# Fitting a nanobody to a charged surface on a Collinsella multidrug transporter

The site considered here, on a multidrug transporter from Collinsella (the sequence may be just one domain), poses a problem of mixed chemistry. Arginines, aspartates and asparagines share the surface with leucine, isoleucine and tryptophan. A binder has to cover the greasy side chains while compensating the polar groups for any water they lose. Every structure and outcome described here is computed, and none is measured.

Target sequence: MRDVAESDWKLFKKMLPQWQERYMEKLIGRYVEMLNGDSEASSRFWALEERINRDKLSSGVLVNDLRRSTMHREIANLLIDSVITLDDLDGFTEDIKSYAQHWTGQ

Starting nanobody: EVQLVESGGGVVQPGGSLRLSCAASGFTISDNNMYWYRQAAGIERELIAAITAGGRIGYVDSVKGRFTISRDNSENTMYLQMNSLRAEDTGLYYCATLAYISPGSYKEYWGQGTLVTVSS

Backbone model:
């Protein structure tokens, strides 16, 4: 469980920034919808600030320590936060795909 | 100083229940991903439950439906309610976090563990 294949580790390092950019594009889209809403401007302003403060804690945004020993836990966090789905793991080994299935459907 | 302290372990019969606690100090649990791990004799620690900073929850299949992770942010404490316990649940239970220290600096913290024994 603690050891991951070299191919999986290399692929994870390559894909994580792309997954995070994709996720943050979704967040940007939701912020635009929020700001174009019908509530008062002050309400939209402060709601945005609160929403960003919550979103920056997500595994799709806040991941600064990328280590091979924590890769499994990070994949679990990405799945739990819906930053990725099982389809995003297509290039990974069966060990990673099998691990990931435990965390889906929650 | 960051500390995690588990409690609530003990001896219980199959089918019984236990509630584990993880009291945290030195950081705010709602700002961090929090984890429960289990270690049976002769086996590496396994992640069994997680609650993310955003409040999303996940379980490994072997405990799903029987264990419930939760937290009380006012007491800075995480819980694991364990129901329908089985002999295979016997082991040392740890809480853990990857706590933010400063920009670009995280540190992994572990409790000392609390022993759960399920035996007839």
């Amino acid at each position: 469980m603690r050891d991951v294949a070299e191919s999986d580790w290399k692929l994870f390092k390559k894909m994580l920034p792309q997954w995070q950019e994709r996720y943050m594009e979704k967040l940007i889209g939701r912020y635009v919808e929020m700001l174009n809403g019908d509530s008062e401007a002050s309400s939209r302003f402060w709601a945005l600030e609160e929403r960003i403060n919550r979103d920056k804690l997500s595994s799709g945004v806040l991941v600064n320590d990328l280590r091979r020993s924590t890769m499994h836990r990070e994949i679990a966090n990405l799945l739990i936060d819906s930053v990725i789905t099982l389809d995003d793991l297509d290039g990974f080994t069966e060990d990673i795909k099998s691990y990931a299935q435990h965390w889906t459907g929650q | 100083e960051v500390q995690l302290v588990e409690s609530g372990g003990g001896v219980v019969q199959p089918g019984g229940s236990l509630r584990l606690s993880c009291a945290a100090s030195g950081f705010t649990i709602s700002d961090n991903n929090m984890y429960w791990y289990r270690q049976a004799a002769g086996i590496e620690r396994e992640l069994i439950a997680a609650i993310t900073a955003g409040g999303r929850i996940g379980y490994v299949d072997s405990v799903k439906g029987r264990f419930t992770i939760s937290r009380d942010n006012s007491e800075n404490t995480m819980y694991l309610q364990m129901n329908s316990l089985r002999a295979e649940d016997t082991g040392l239970y740890y809480c853990a976090t990857l706590a933010y220290i400063s920009p670009g600096s995280y540190k992994e913290y572990w409790g000392q563990g609390t022993l759960v024994t399920v035996s007839s």

Residues are numbered sequentially along each chain, without an antibody numbering scheme. In the starting model, binder Y35 in CDR1 lies against target R73 and N77, while CDR2 covers target L57, I80 and D81. CDR3 reaches target N64, D65 and R73, and the framework meets target R73, H102 and W103.

Each round mutates the incumbent, the best design so far. Mutations are carried forward only when the variant scores above it.

## 1. L98->Y

Binder L98, in CDR3, only grazes target R67 and R73. With tyrosine in its place, predicted binding is unchanged, and leucine stays. The new side chain rests against target R73 and hydrogen-bonds to it, but the cost of accommodating a larger residue may cancel that gain.

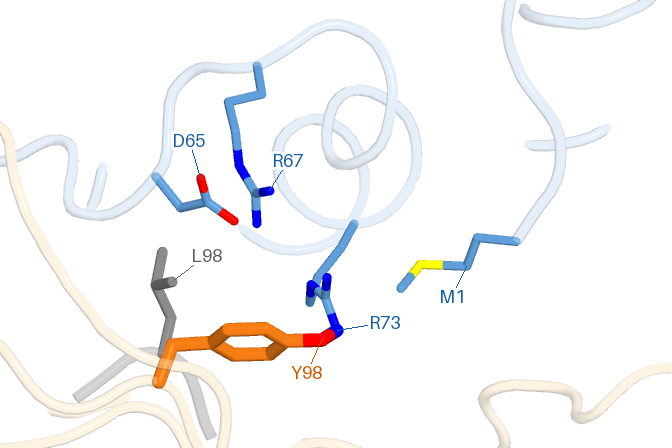
L98->Y near target M1, D65, R67 and R73, with the old side chain gray, the new one orange and target residues blue. These views use one predicted model apiece and draw its polar contacts as dashes; some don't hold up in repeat predictions, and the text doesn't count them.

## 2. I57->T

In CDR2, binder I57 makes light contact with target I80 and Q106. The threonine variant scores above the incumbent and replaces it. T57 still brushes target I80, and the backbone of binder Y59 loses its hydrogen bond to target Q106. These contacts do not explain the gain.

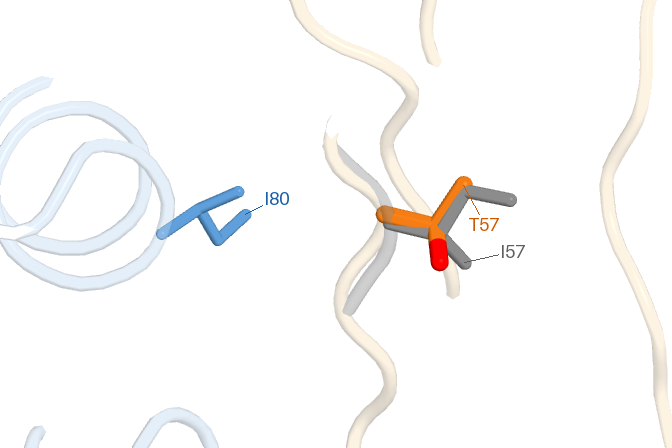
I57->T beside target I80.

## 3. N33->I

This mutation puts a branched hydrocarbon at CDR1 position 33, where asparagine just reaches target N77. The predicted effect is negative, so N33 remains. Isoleucine sits more closely against target N77, but it may cover a polar amide without offering a hydrogen-bonding partner.

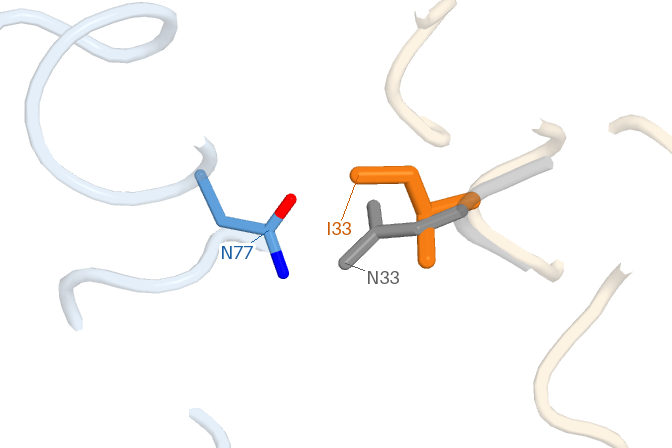
N33->I beside target N77.

## 4. G54->S

Binder G54, in CDR2, has no lasting contact with the target. With serine, the modelled interface improves, and the mutation is kept. S54 hydrogen-bonds to target D81. Elsewhere, binder Y59 regains its backbone bond to target Q106, and binder L98 settles against target D65. The added contacts may help, as may replacing a flexible glycine.

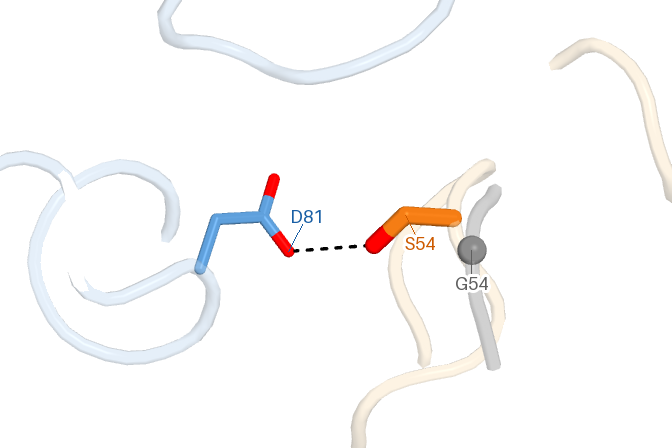
G54->S next to target D81.

## 5. N33->D

Aspartate keeps the shape of binder N33, which lightly touches target N77, but adds a negative charge. The variant scores far below the incumbent and is dropped. D33 hydrogen-bonds to target N77, yet binder Y59 and K64 lose their bonds to target Q106 and H102, and binder L98 comes away from target D65. A charge here may be costly to desolvate and may shift the whole binder.

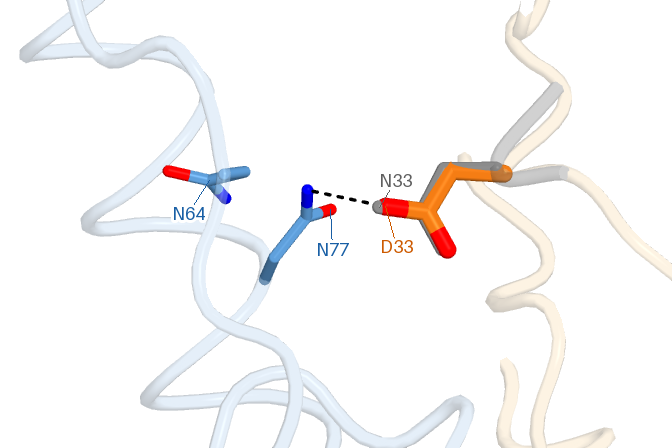
N33->D with target N64 and N77.

## 6. L98->V

Binder L98 now rests against target D65, and valine shortens it by one carbon. Predicted binding is improved, and V98 joins the incumbent. It keeps the same contact, while binder E108 comes close to the like charge of target D65. A compact side chain may let CDR3 seat better, though the contacts show no clear cause.

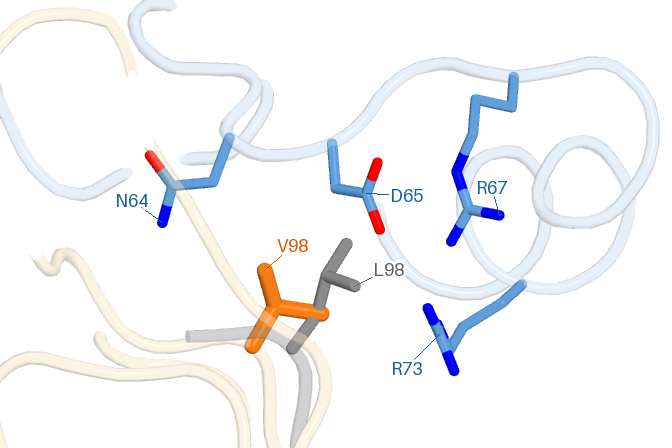
L98->V among target N64, D65, R67 and R73.

## 7. V98->N

Here a small polar residue replaces binder V98, which leans on target D65. The predicted effect is neutral, and valine is retained. Asparagine preserves the packing and adds hydrogen bonds to target D65 and R73. Those bonds may only repay the water they displace, suggesting that compactness matters more here than polarity.

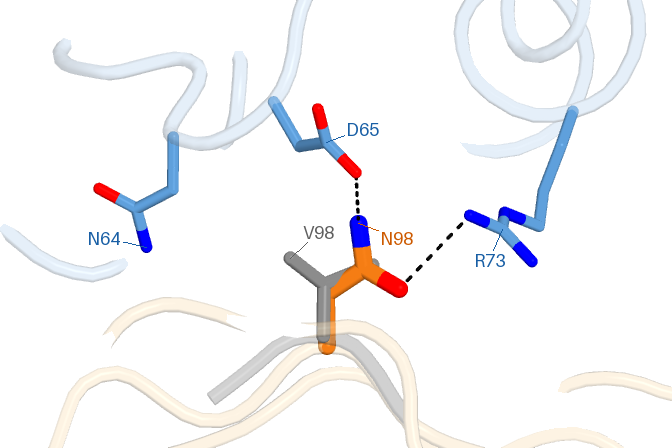
V98->N with target N64, D65 and R73.

## 8. Y35->L

Binder Y35 in CDR1 lies against target R73 and N77 and hydrogen-bonds to the latter. With leucine, the modelled interface deteriorates sharply, so tyrosine stays. The variant has no reliably predicted binding position from which to read contacts. Leucine lacks both the flat ring and the hydroxyl, and either loss could matter.

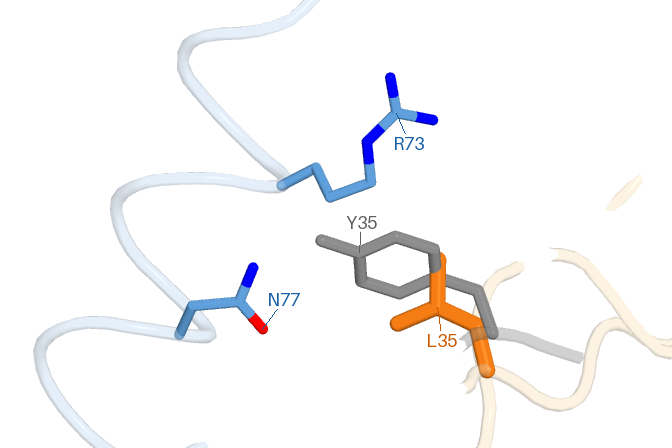
Y35->L with target R73 and N77.

## 9. R56->K

In CDR2, binder R56 stretches across target I80 and D81 and hydrogen-bonds to target S82. Lysine scores level with the incumbent, which keeps arginine. Of those contacts, K56 retains only the one with target I80, so the others appear dispensable, at least while the positive charge remains.

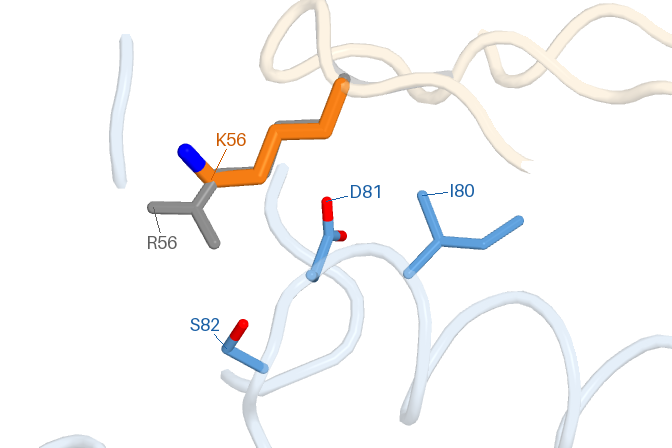
R56->K near target I80, D81 and S82.

## 10. I101->D/P103->S

Neither of these binder CDR3 residues touches the target consistently. Together the mutations have a positive predicted effect, and both are carried forward. D101 and S103 make no steady contact either, leaving the gain unexplained at the interface. Altered loop shape or overall charge could contribute, and neither mutation can be credited alone.

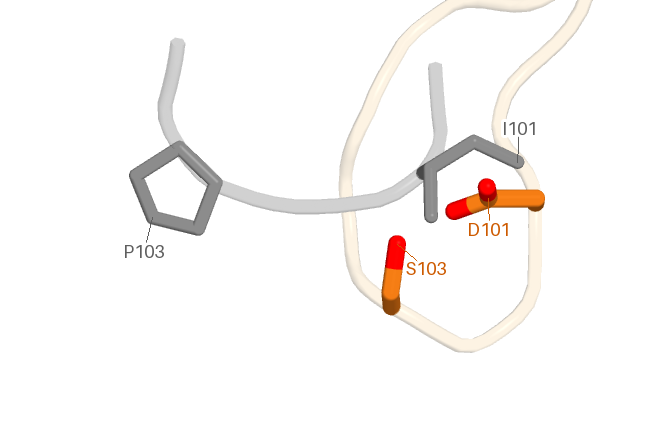
I101->D/P103->S, with no target residue near enough to draw.

## 11. G58->V

Binder G58, in CDR2, skims target I80, W103 and Q106. Valine greatly reduces predicted binding and is rejected. The binder can no longer be placed on the target with confidence. Glycine probably allows a close approach that a branched side chain obstructs.

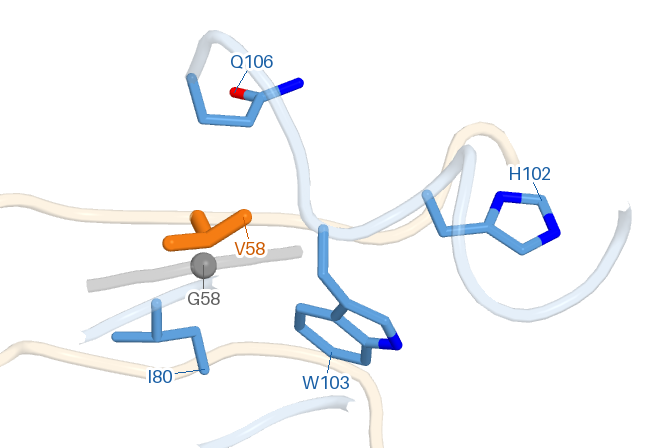
G58->V among target I80, H102, W103 and Q106.

## 12. N33->Y/G58->L

Two binder residues grow at once: N33, which grazes target S59 and N77, and G58, which grazes target I80, W103 and Q106. The pair scores far below the incumbent, and neither mutation is kept.

Y33 lies against target S58, N77 and D81, hydrogen-bonding to D81 and the S59 backbone. L58 contacts target A76, I80, W103 and T104. However, binder T52 and S54 both lose their hydrogen bonds to target D81. The added bulk may displace CDR2 despite all the new contacts, though the share due to each mutation is unknown.

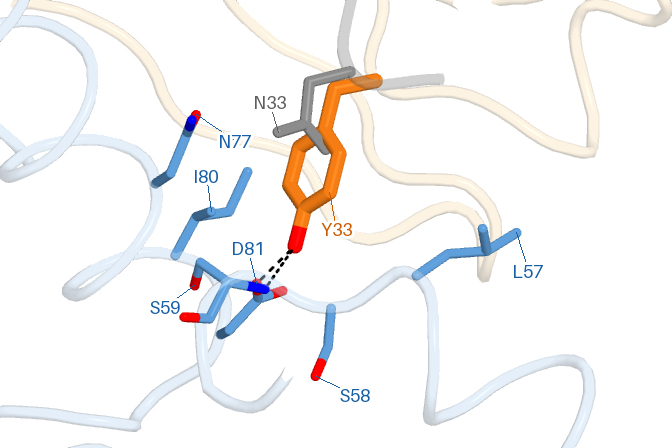
N33->Y with target L57, S58, S59, N77, I80 and D81.

## 13. S105->F

Binder S105 in CDR3 has no regular partner on the target. Phenylalanine leaves predicted binding unchanged, and serine stays. The ring finds no partner either, so its hydrophobic surface probably goes unused.

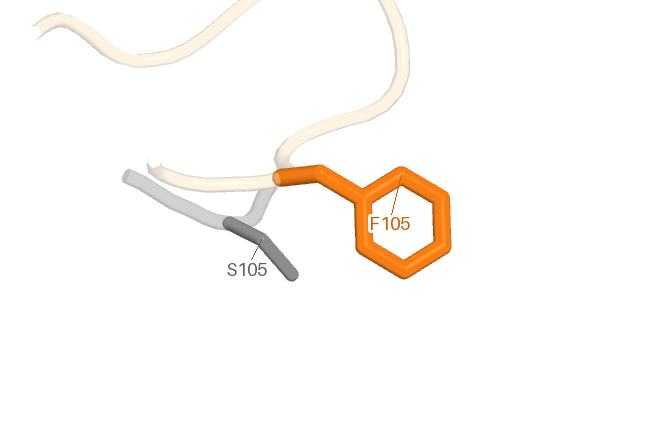
S105->F, with no target residue close enough to show.

## 14. N33->I

Isoleucine returns at binder position 33, now in a later incumbent whose asparagine brushes target S59 and N77. The predicted effect is strongly negative, and N33 is retained. I33 again presses on target N77. Binder R56 gains a bond to the backbone of target I80, but binder D61 loses its backbone bond to target H102, and binder V98 leaves target D65. The penalty exceeds that of round 3, suggesting that a mutation's cost depends on the surrounding sequence.

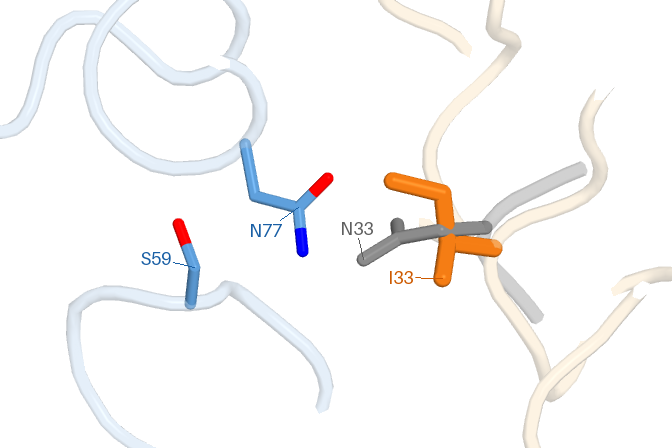
N33->I near target S59 and N77.

## 15. Y106->D

The ring of binder Y106, in CDR3, rests on target N64. With aspartate, predicted binding is reduced, so the incumbent stands. D106 makes only glancing contact with target N64 and D65, and binder D61 loses its hydrogen bonds to target H102. Lost packing and repulsion from target D65 are both plausible causes.

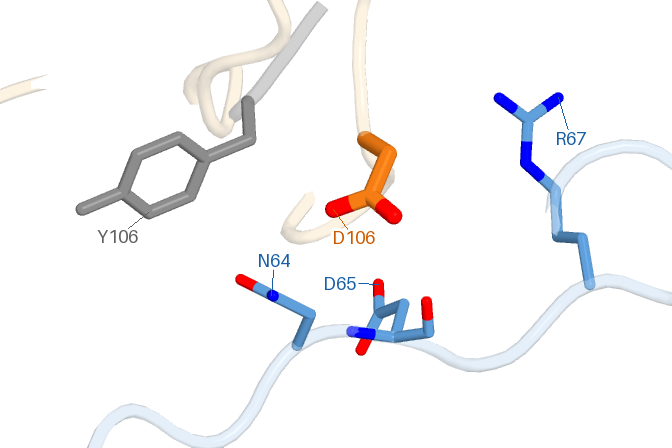
Y106->D near target N64, D65 and R67, with the old binder laid onto the new pose.

## 16. T52->L

Binder T52 in CDR2 sits against target I80 and D81 and hydrogen-bonds to D81. The leucine variant scores about the same and is not adopted. L52 contacts target N77, I80 and D81 without that bond, and binder D61 loses a bond to target H102. Broader packing may offset the polar losses.

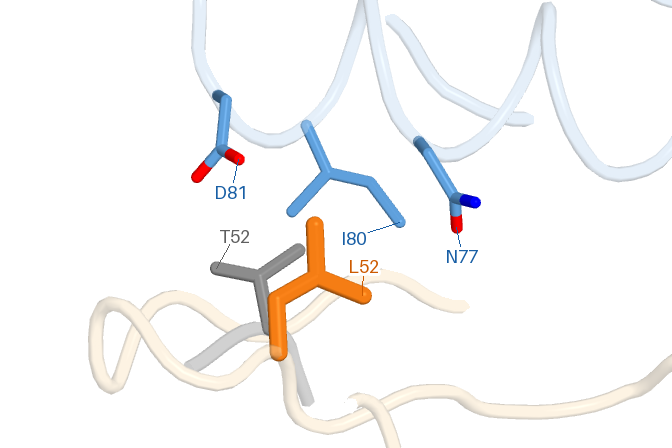
T52->L against target N77, I80 and D81.

## 17. A53->T/S54->E

In CDR2, binder A53 touches target L57 and bonds through its backbone to target R54, while binder S54 hydrogen-bonds to target D81. Mutating both has a neutral predicted effect, and the incumbent holds.

T53 stays against target L57. E54 lies against target D81 and forms a salt bridge with target R51, but also approaches the negative charge of target D55. Attraction and repulsion may roughly cancel.

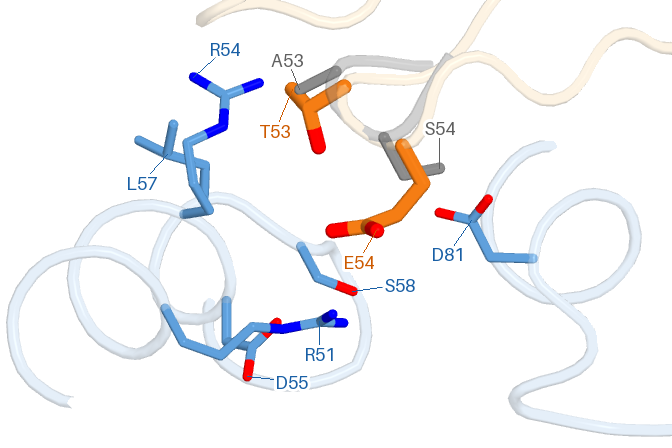
A53->T/S54->E among target R51, R54, D55, L57, S58 and D81.

## 18. A53->T

Threonine now replaces binder A53 alone, at its contacts with target R54 and L57. Predicted binding is unchanged, and alanine remains. T53 preserves both interactions. Elsewhere, binder D61 loses a bond to target H102, and binder V98 and E108 draw away from target D65. Since this mutation is neutral alone, the glutamate of round 17 is probably near neutral too.

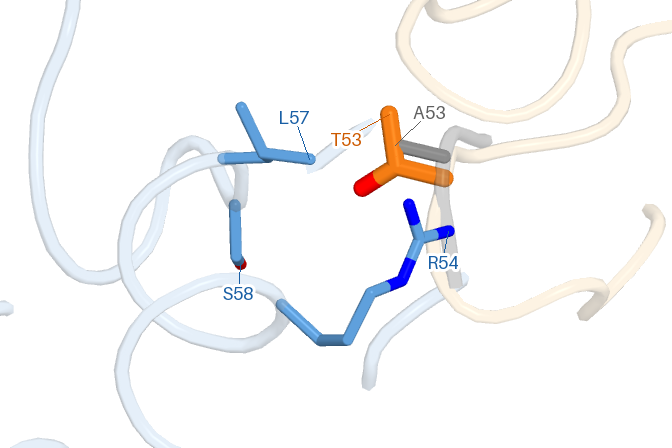
A53->T with target R54, L57 and S58.

## The final design

The best design is the incumbent established in round 10. It carries G54->S/I57->T/L98->V/I101->D/P103->S and scores far above the start, with a confidently predicted interface.

Final sequence: EVQLVESGGGVVQPGGSLRLSCAASGFTISDNNMYWYRQAAGIERELIAAITASGRTGYVDSVKGRFTISRDNSENTMYLQMNSLRAEDTGLYYCATVAYDSSGSYKEYWGQGTLVTVSS

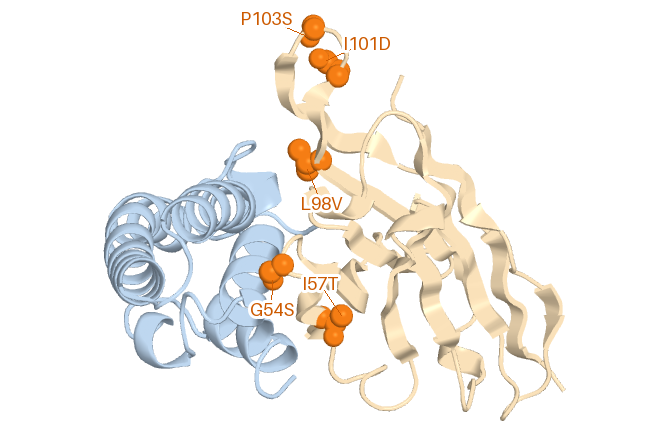
The final complex, with the target pale blue, the binder pale orange and side chains that differ from the start as orange spheres.

## What this target wants from a binder

The predictions favor an interface built around target R73 and N77. Binder Y35 contacts both, while binder Y37 and E108 meet R73 with a hydrogen bond and a salt bridge. Binder L47, V60, D61 and K64 form a framework patch around target H102 and W103, and binder D31 pairs with target R54. Of these binder residues, only Y35 is probed by mutation, and tyrosine is strongly preferred to leucine.

In CDR2, which covers target I80 and D81, the models favor serine over glycine at binder position 54, threonine over isoleucine at 57, and glycine at 58. There is some freedom nearby: position 52 accepts leucine, 53 threonine and 56 lysine. In CDR3, they favor compact valine or asparagine at 98, tyrosine over aspartate at 106, and the D101/S103 pair away from the contact surface.

The predictions argue against bulk at binder position 58 and against replacing binder N33 with a hydrophobic or acidic residue. Both positions touch the target only lightly, yet every variant that changes them scores below its incumbent. Extra hydrogen bonds or packing do not by themselves improve predicted binding, so each new contact should be weighed against what it displaces.